The target is a single-stranded DNA-binding protein from Veillonella, or possibly one domain of it. The site lies mostly on its strands, where a nonpolar patch adjoins exposed tyrosines and basic side chains, with loops around the edges.

Target sequence: MISQNEVHLAGWLVNDAVVGYTKDNREVAIFTMVTYRDNDREKKEYHRVVSLRNASEIGILKSGEGVHVWGTLHTRTYTTKNGIEKTVTEIVAHNVTMEM

Starting binder, a 93-residue minibinder: GVHFGKFSQAVEDPEMKAKAEKLDEMIENGDDEDEINALAEEISKDSEELRDALEHYLDQIQEMKKSDDPDAFYKVLLAYGDAAQTIAEVESQ

Co-folded model of the target and the binder:
Amino acid sequence: MISQNEVHLAGWLVNDAVVGYTKDNREVAIFTMVTYRDNDREKKEYHRVVSLRNASEIGILKSGEGVHVWGTLHTRTYTTKNGIEKTVTEIVAHNVTMEM
Amino acid sequence: GVHFGKFSQAVEDPEMKAKAEKLDEMIENGDDEDEINALAEEISKDSEELRDALEHYLDQIQEMKKSDDPDAFYKVLLAYGDAAQTIAEVESQ
Repeated sequence: MISQNEVHLAGWLVNDAVVGYTKDNREVAIFTMVTYRDNDREKKEYHRVVSLRNASEIGILKSGEGVHVWGTLHTRTYTTKNGIEKTVTEIVAHNVTMEM
Repeated sequence: GVHFGKFSQAVEDPEMKAKAEKLDEMIENGDDEDEINALAEEISKDSEELRDALEHYLDQIQEMKKSDDPDAFYKVLLAYGDAAQTIAEVESQ
């Protein structure tokens, strides 16, 4: 078996996309999106999206806009000042498109 | 100024949204760190997850100010994204 990691989501931004930079001056865009489990508005699920492709185009997306995301799940950790290790799962997008 | 995004956009409850808007303003203006931390503690008083995320975000901002680390801004961006998602998750409960 060869491992597989693919994510396909359709939902809405909950905040404006933000653009930043890596040390190599590559633009990166981030946003949080919401989906509704079973299309139930009471079952909100939030996903953090990071894109290293087309960041300037993604960076114009605003809160409330509909998007379609294709990417992969990435897990990272960070340690707080108090020594608490936090695990974050994010979606690294290879494609983001606007959805009406 | 540095544009870190706005927590308040992810918040629907009017009282919490007003506090988040104030926090966004204080961070953007570079207001007193003790006052920023105090408001962040008030916003996160009922959630350990939100407290940890906001404390980390504010800590990364301070590390960026005193560091020549070329990844400092990217680390702040990631910490912002984590905190923004966390506040949305907590409010939706």

All structures here are predicted, and every effect on binding is computed from them, not measured.

The binder's fourth helix supplies most of the starting interface. Its Phe73, Tyr74 and Leu77 cover target Val18, Gly20, Val28 and Ile30, its Asp82 pairs with target Arg48 and Arg76, and its far end lies against target Tyr46. The third helix offers acidic side chains to target Lys81 and Lys86, while binder Gln9 reaches target Asn15 and Asp16. Each design is made from, and compared with, the best one so far, called the template.

A88D is predicted to bind far worse. Binder Ala88, in the fourth helix, rests its methyl group against target Tyr46, and with aspartate the complex can no longer be modelled reliably. A larger, charged group is probably hard to accommodate so close to an aromatic ring.

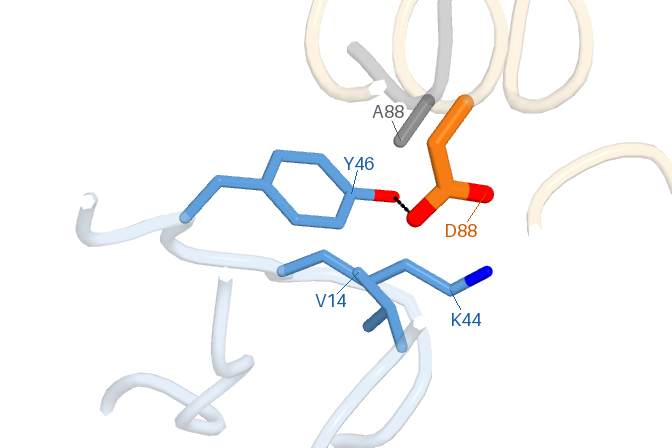
A88D near target Val14, Lys44 and Tyr46, with the old side chain gray, the new one orange and target residues blue. These views use one predicted model apiece and draw its polar contacts as dashes; the discussion ignores those that don't recur across predictions.

D71Y is also expected to be a much weaker binder. Near the start of the fourth helix, binder Asp71 touches target Lys23 and hydrogen-bonds to its backbone. Tyrosine only grazes target Asp24, so the ring apparently finds little to replace that bond. Binder Tyr80 also trades its hydrogen bond to target Asn15 for contact with Val18.

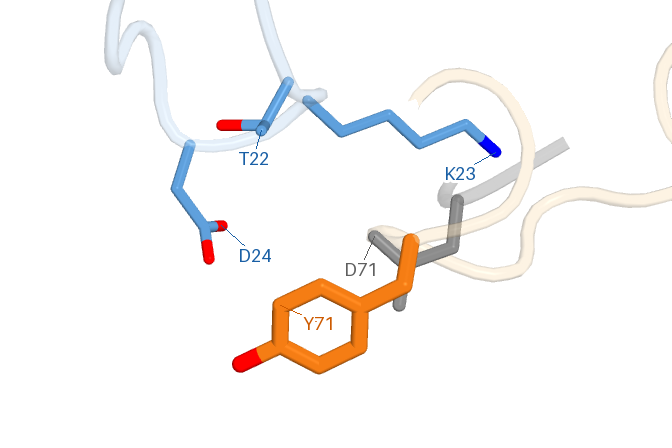
D71Y with target Thr22, Lys23 and Asp24.

With S92E, computed binding goes down. Binder Ser92, in the terminal loop, leans on target Tyr46. Glutamate keeps that contact, hydrogen-bonds to the tyrosine and forms a salt bridge with target Lys44. These gains do not explain the result, although exposed polar pairs often repay little of the cost of shedding water and fixing a flexible side chain.

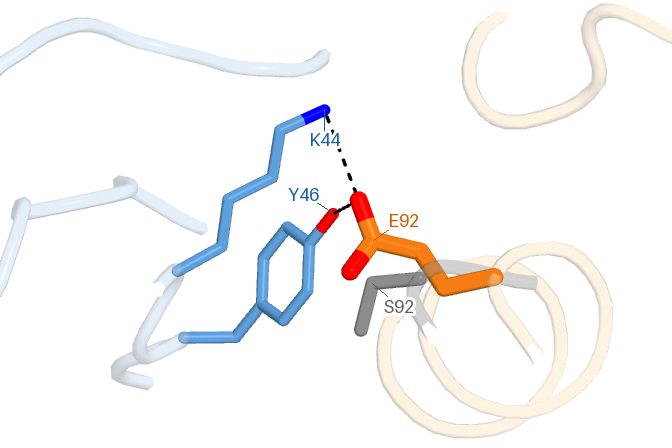
S92E with target Lys44 and Tyr46.

P70N+Y74R+L78F, all in the fourth helix, is expected to hurt. Binder residue 70 moves from target Lys23 to Thr22 and hydrogen-bonds to Asp24, while Phe78 keeps the leucine's contact with target Arg76 and adds Val50. Arg74 gives up the tyrosine's contact with target Val28 and puts positive charge near target Arg26. Repulsion is a plausible cause, but the edits are not separated, and other polar links to target Lys23 and Lys86 disappear too.

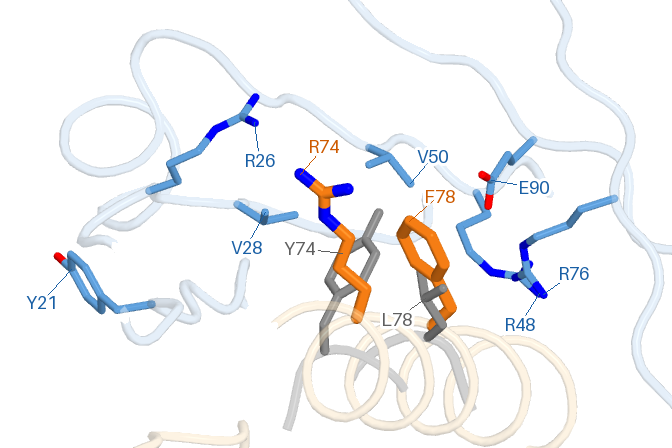
L78F and Y74R among target Arg26, Val28, Val50 and Arg76.

For A10H, predicted binding is sharply reduced. Binder Ala10, a loop residue, only brushes target Val14. Histidine reaches target Asn15 and hydrogen-bonds to it, but neighboring binder Gln9 loses its bonds to the side chain and backbone of target Asp16. The new contact seems to come at the expense of a more useful one.

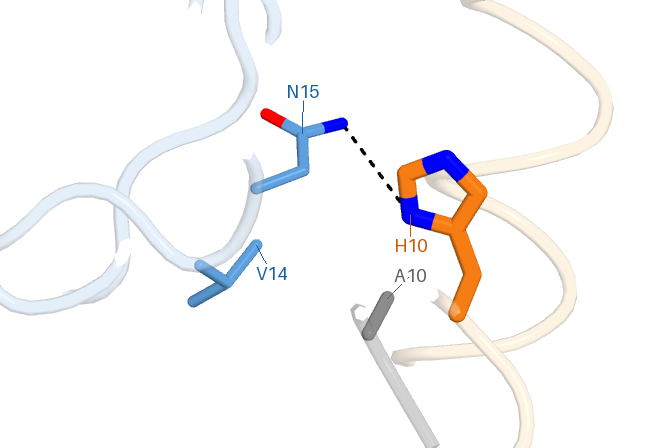
A10H with target Val14 and Asn15.

Q9R+E49H+D82R is predicted to bind far worse, and no dependable binding mode emerges. The edits remove the glutamine that bonds to target Asp16, the third-helix glutamate paired with target Lys86, and the aspartate paired with target Arg48 and Arg76. An arginine facing those arginines should be repelled, though its share of the loss is unknown.

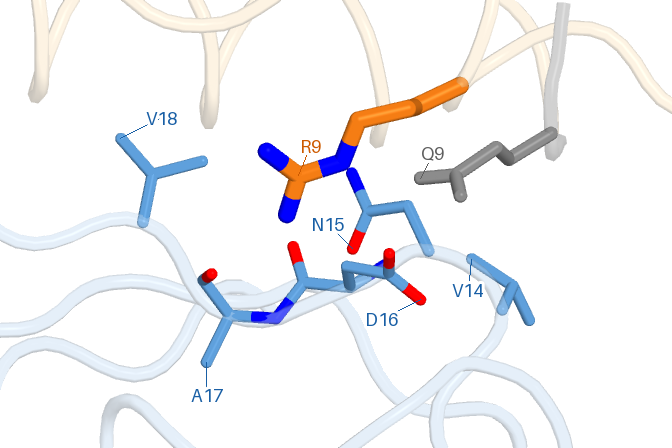
Q9R laid onto the earlier design's pose, near target Asn15, Asp16 and Val18.

Computed binding goes down steeply with E49Y+L77K+L78I, and the binder's placement becomes uncertain. Tyrosine cannot keep the salt bridge to target Lys86, and isoleucine reshapes the side chain lying against target Arg76. Lysine brings a charge to where binder Leu77 covers target Val18 and Ile30, probably a poor match for that nonpolar patch.

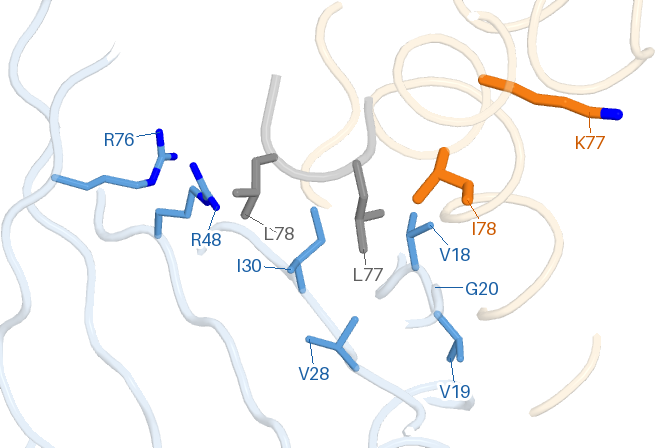
L77K and L78I laid onto the earlier design's pose, near target Val18, Ile30 and Arg76.

A53Q+D59P+D82S is expected to hurt greatly, again leaving no trustworthy model of the complex. Binder Ala53 has only marginal contact with target Tyr78, but Asp59 pairs with target Lys81 and Asp82 with Arg48 and Arg76. Both charges vanish, and proline may also distort the third helix.

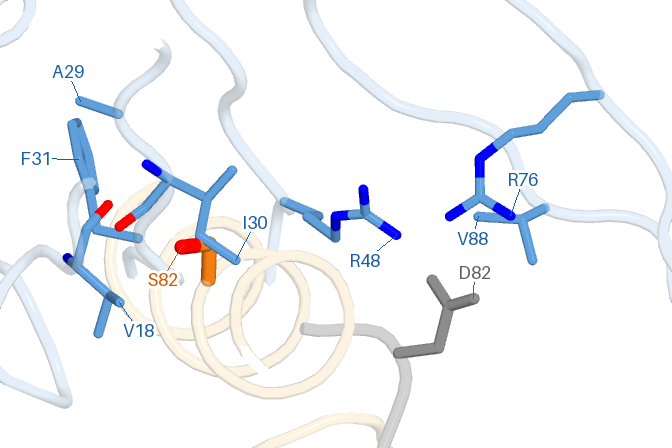
D82S laid onto the earlier design's pose, near target Arg48, Arg76 and Val88.

A10E is expected to be a weaker binder. Like histidine, glutamate hydrogen-bonds to target Asn15 while binder Gln9 loses its bonds to target Asp16. Since chemically different side chains make the same trade, extra length at position 10 may be what unsettles this loop.

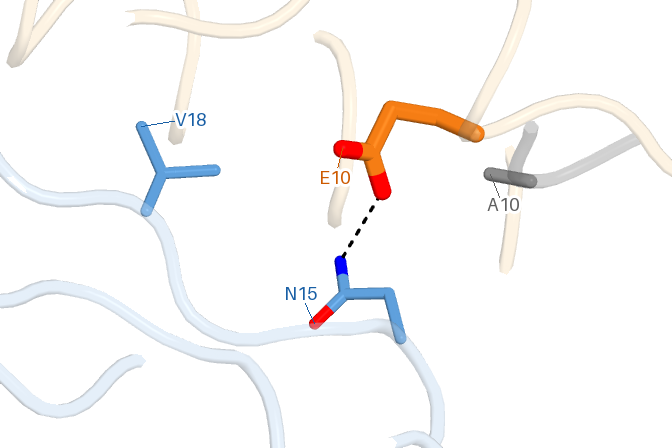
A10E near target Asn15 and Val18, with the old binder laid onto the new pose.

With E49A+F73L+L78D, predicted binding is greatly reduced and the docking is unreliable. Alanine drops the salt bridge to target Lys86, leucine replaces the ring covering target Gly20, and aspartate replaces the leucine against target Arg76. An acid near arginine can look attractive, but arginine also offers a carbon stem and flat face to nonpolar partners. No one edit can be blamed.

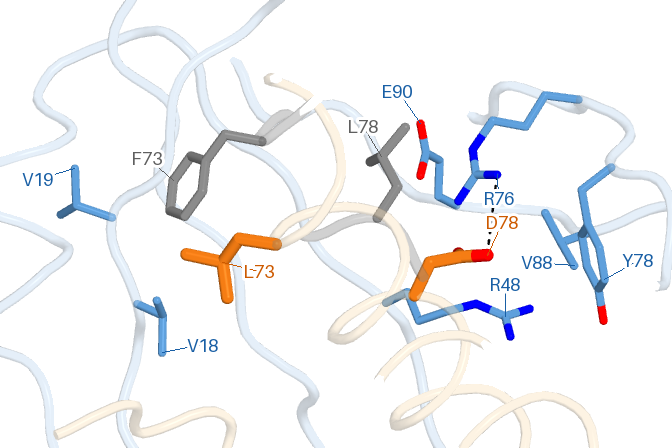
L78D and F73L near target Val18, Arg48 and Arg76.

A20L is predicted to bind better and becomes the template. Binder position 20, in the first helix, has no lasting contact with the target as either alanine or leucine. Elsewhere, binder Asp71 leaves target Lys23 for a salt bridge with Arg26, binder Pro70 forms a backbone hydrogen bond with Lys23, and binder Tyr80 meets target Val18. The effect is presumably indirect, perhaps through firmer packing within the binder.

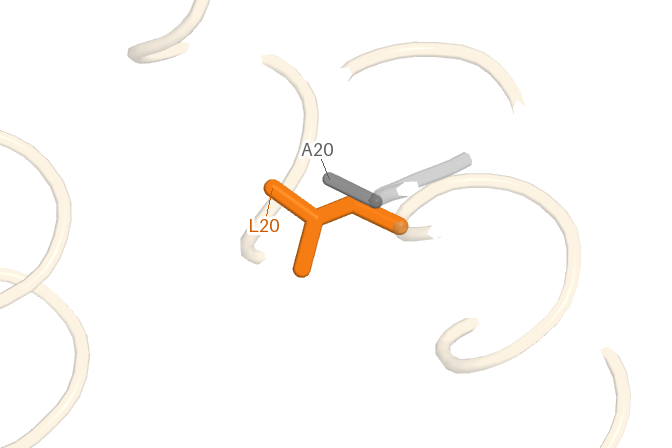
A20L, with no target residue close enough to be drawn.

Q9E is expected to hurt. Glutamate still touches target Asn15 and Asp16 and bonds to the backbone of Asp16, but the bond to its side chain gives way to like charges in close proximity. Glutamine's amide can donate a hydrogen bond to a carboxylate, whereas the similarly shaped glutamate ordinarily cannot, which likely explains the loss.

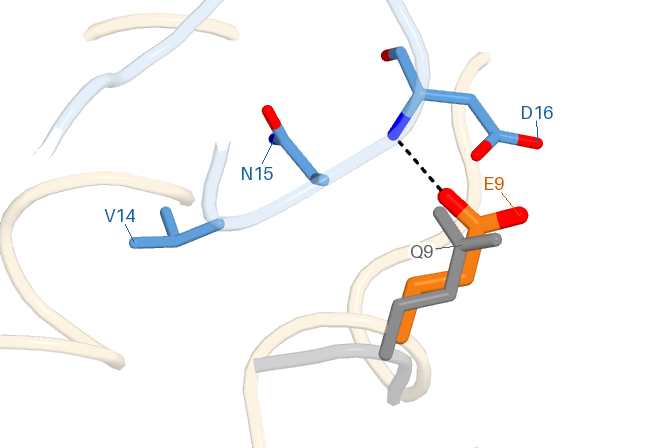
Q9E with target Val14, Asn15 and Asp16.

D59E leaves predicted binding essentially unchanged, and the template stays. Binder Asp59 forms a salt bridge with target Lys81, while the longer glutamate finds no consistent partner. That bridge apparently contributes little, though a new contact between binder Asp52 and target Thr80 could offset its loss.

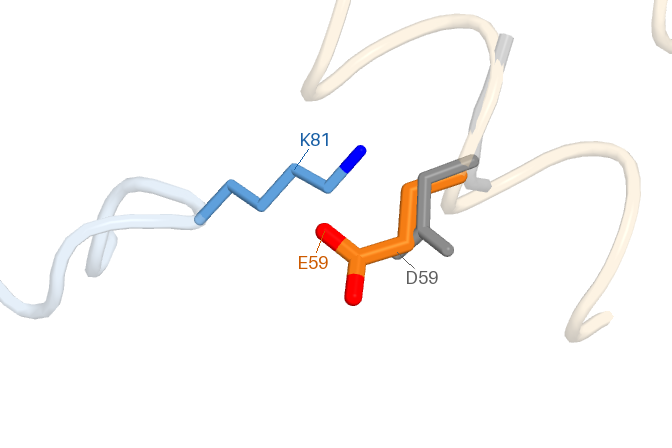
D59E with target Lys81.

Computed binding goes up with D68G, which joins A20L in the template. Binder Asp68, in the loop before the fourth helix, just reaches target Lys23, and glycine makes no persistent contact. Binder Asp71 returns from target Arg26 to Lys23, Pro70 loses its backbone bond, and Tyr74 settles against target Thr22. Glycine's backbone freedom may let the start of the helix seat more comfortably.

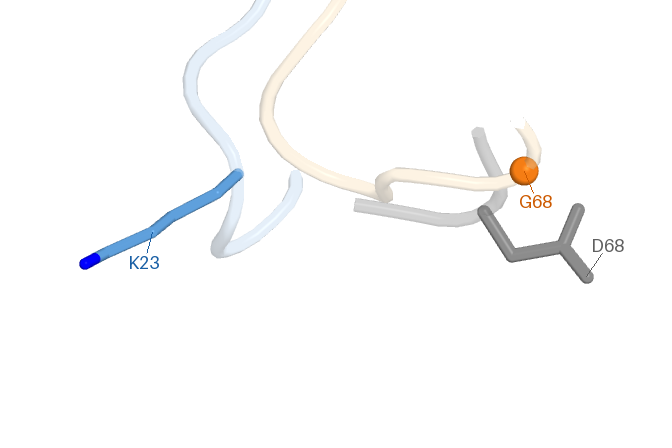
D68G with target Lys23.

V76A+V90T+S92G is expected to be a stronger binder, and all three edits are carried forward. Binder positions 76 and 90, in the fourth helix, stay clear of the target before and after. Gly92 only skims target Lys44 and Tyr46, where serine lay against the tyrosine, and binder Tyr80 loses a hydrogen bond to target Asn15. The contacts do not account for the gain, and no single edit can be credited.

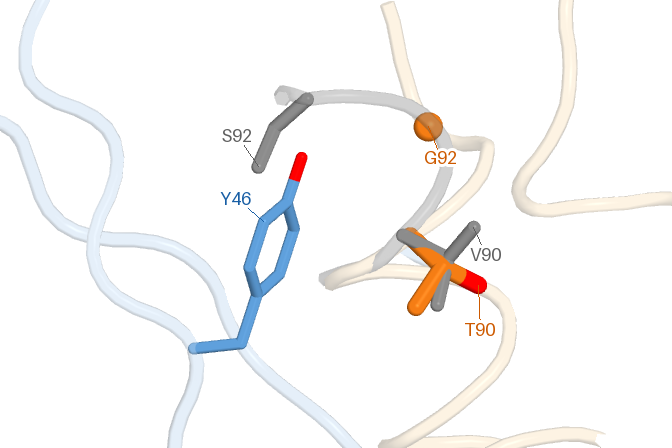
S92G and V90T near target Tyr46, with the old binder laid onto the new pose.

F4Y+A10S+E55R is predicted to bind much worse. In this template, binder Ala10 sits against target Val14 and shares a backbone hydrogen bond with it, while serine keeps only faint contact with Val14 and Asn15. Binder positions 4 and 55 lose their light touches on target Val18 and Asn82. Binder Gln9 also loses its bond to the backbone of target Asp16, and Phe73 leaves target Gly20. The loop again looks sensitive, though serine need not be the cause.

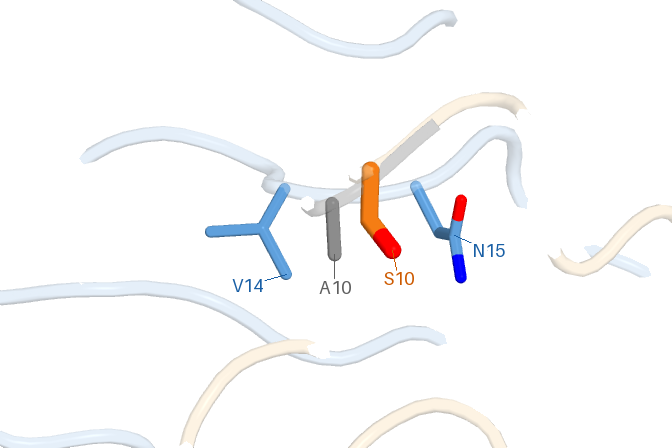
A10S with target Val14 and Asn15.

For L77I, predicted binding is reduced. Binder Leu77 now lies over target Gly20 and Ile30, whereas isoleucine contacts Val18 and Ile30. Both are nonpolar and equal in size, so shape is the likely difference: isoleucine branches nearer the backbone, which may change the fit and suits a helix less well.

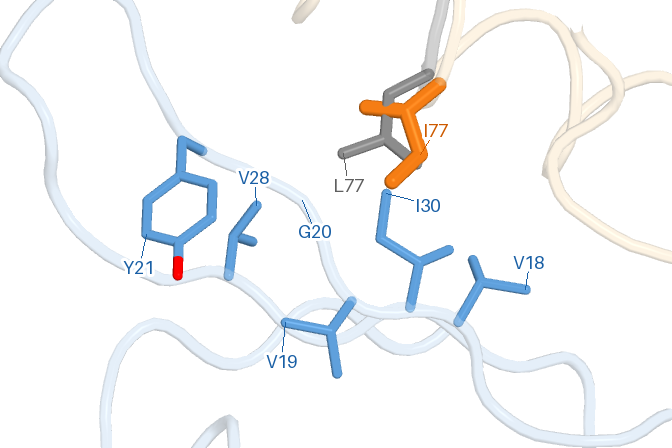
L77I among target Val18, Gly20, Val28 and Ile30.

A10P+E49W+A84V is expected to hurt severely, with no credible bound arrangement. Proline restricts the binder backbone that bonds to target Val14, and tryptophan removes the salt bridge to target Lys86. Valine adds bulk in the fourth helix where Ala84 just meets target Asn15 and Thr32. Any of these could contribute.

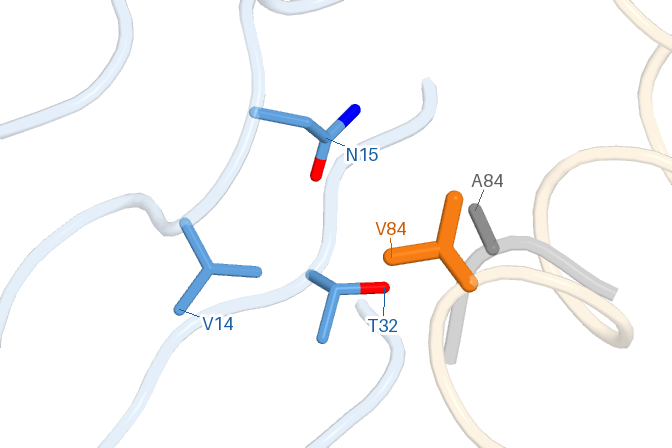
A84V near target Val14, Asn15 and Thr32.

D82N is predicted to bind worse. Asparagine hydrogen-bonds to target Tyr78 but loses the salt bridges to Arg48 and Arg76 and the contact with Val88. Nearby binder Gln85 also loses its packing against target Tyr46 and its bond to the backbone of Arg48. Because the shape hardly changes, the negative charge appears to be what matters.

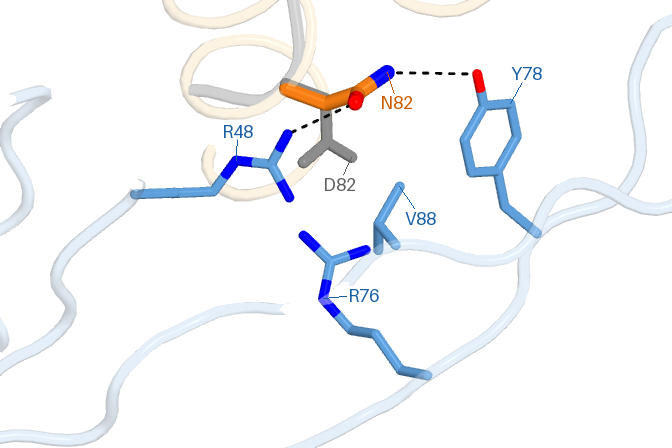
D82N with target Arg48, Arg76, Tyr78 and Val88.

The best design overall is A20L+D68G+V76A+V90T+S92G. It is predicted to bind far better than the starting binder, and its interface is modelled with confidence.

Final sequence: GVHFGKFSQAVEDPEMKAKLEKLDEMIENGDDEDEINALAEEISKDSEELRDALEHYLDQIQEMKKSGDPDAFYKALLAYGDAAQTIAETEGQ

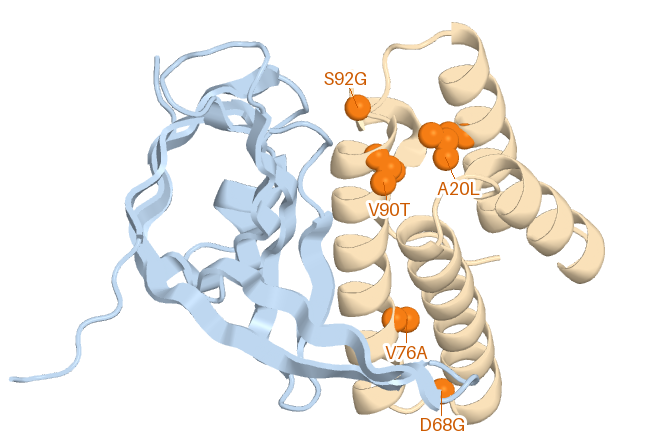
The whole final complex, with the target pale blue, the binder pale orange and side chains that differ from the start as orange spheres.

The predictions favor a binder that lays a helix across the target's strands and preserves its central contacts. Position 82 needs a negative charge for target Arg48 and Arg76, position 77 prefers leucine over Gly20 and Ile30, and position 88 suits a small nonpolar side chain against Tyr46. In the binder's loop, the models favor a neutral amide at 9 for target Asp16 and alanine at 10 beside Val14.

The modelled interface also uses aromatic side chains at 73, 74 and 80 along target Val18 to Thr22, leucine at 78 against Arg76, glutamine at 85 for the backbone of Tyr46 and Arg48, and acids at 49 and 52 for Lys86, though none of these is tested alone. The predicted gains come from the binder's margins and from positions off the interface. The changes to avoid are like charges facing target Asp16 or the arginines, charge pressed against Tyr46 or the nonpolar patch, a bulky ring at 71, and longer side chains at 10 that add a hydrogen bond while displacing a neighbor's.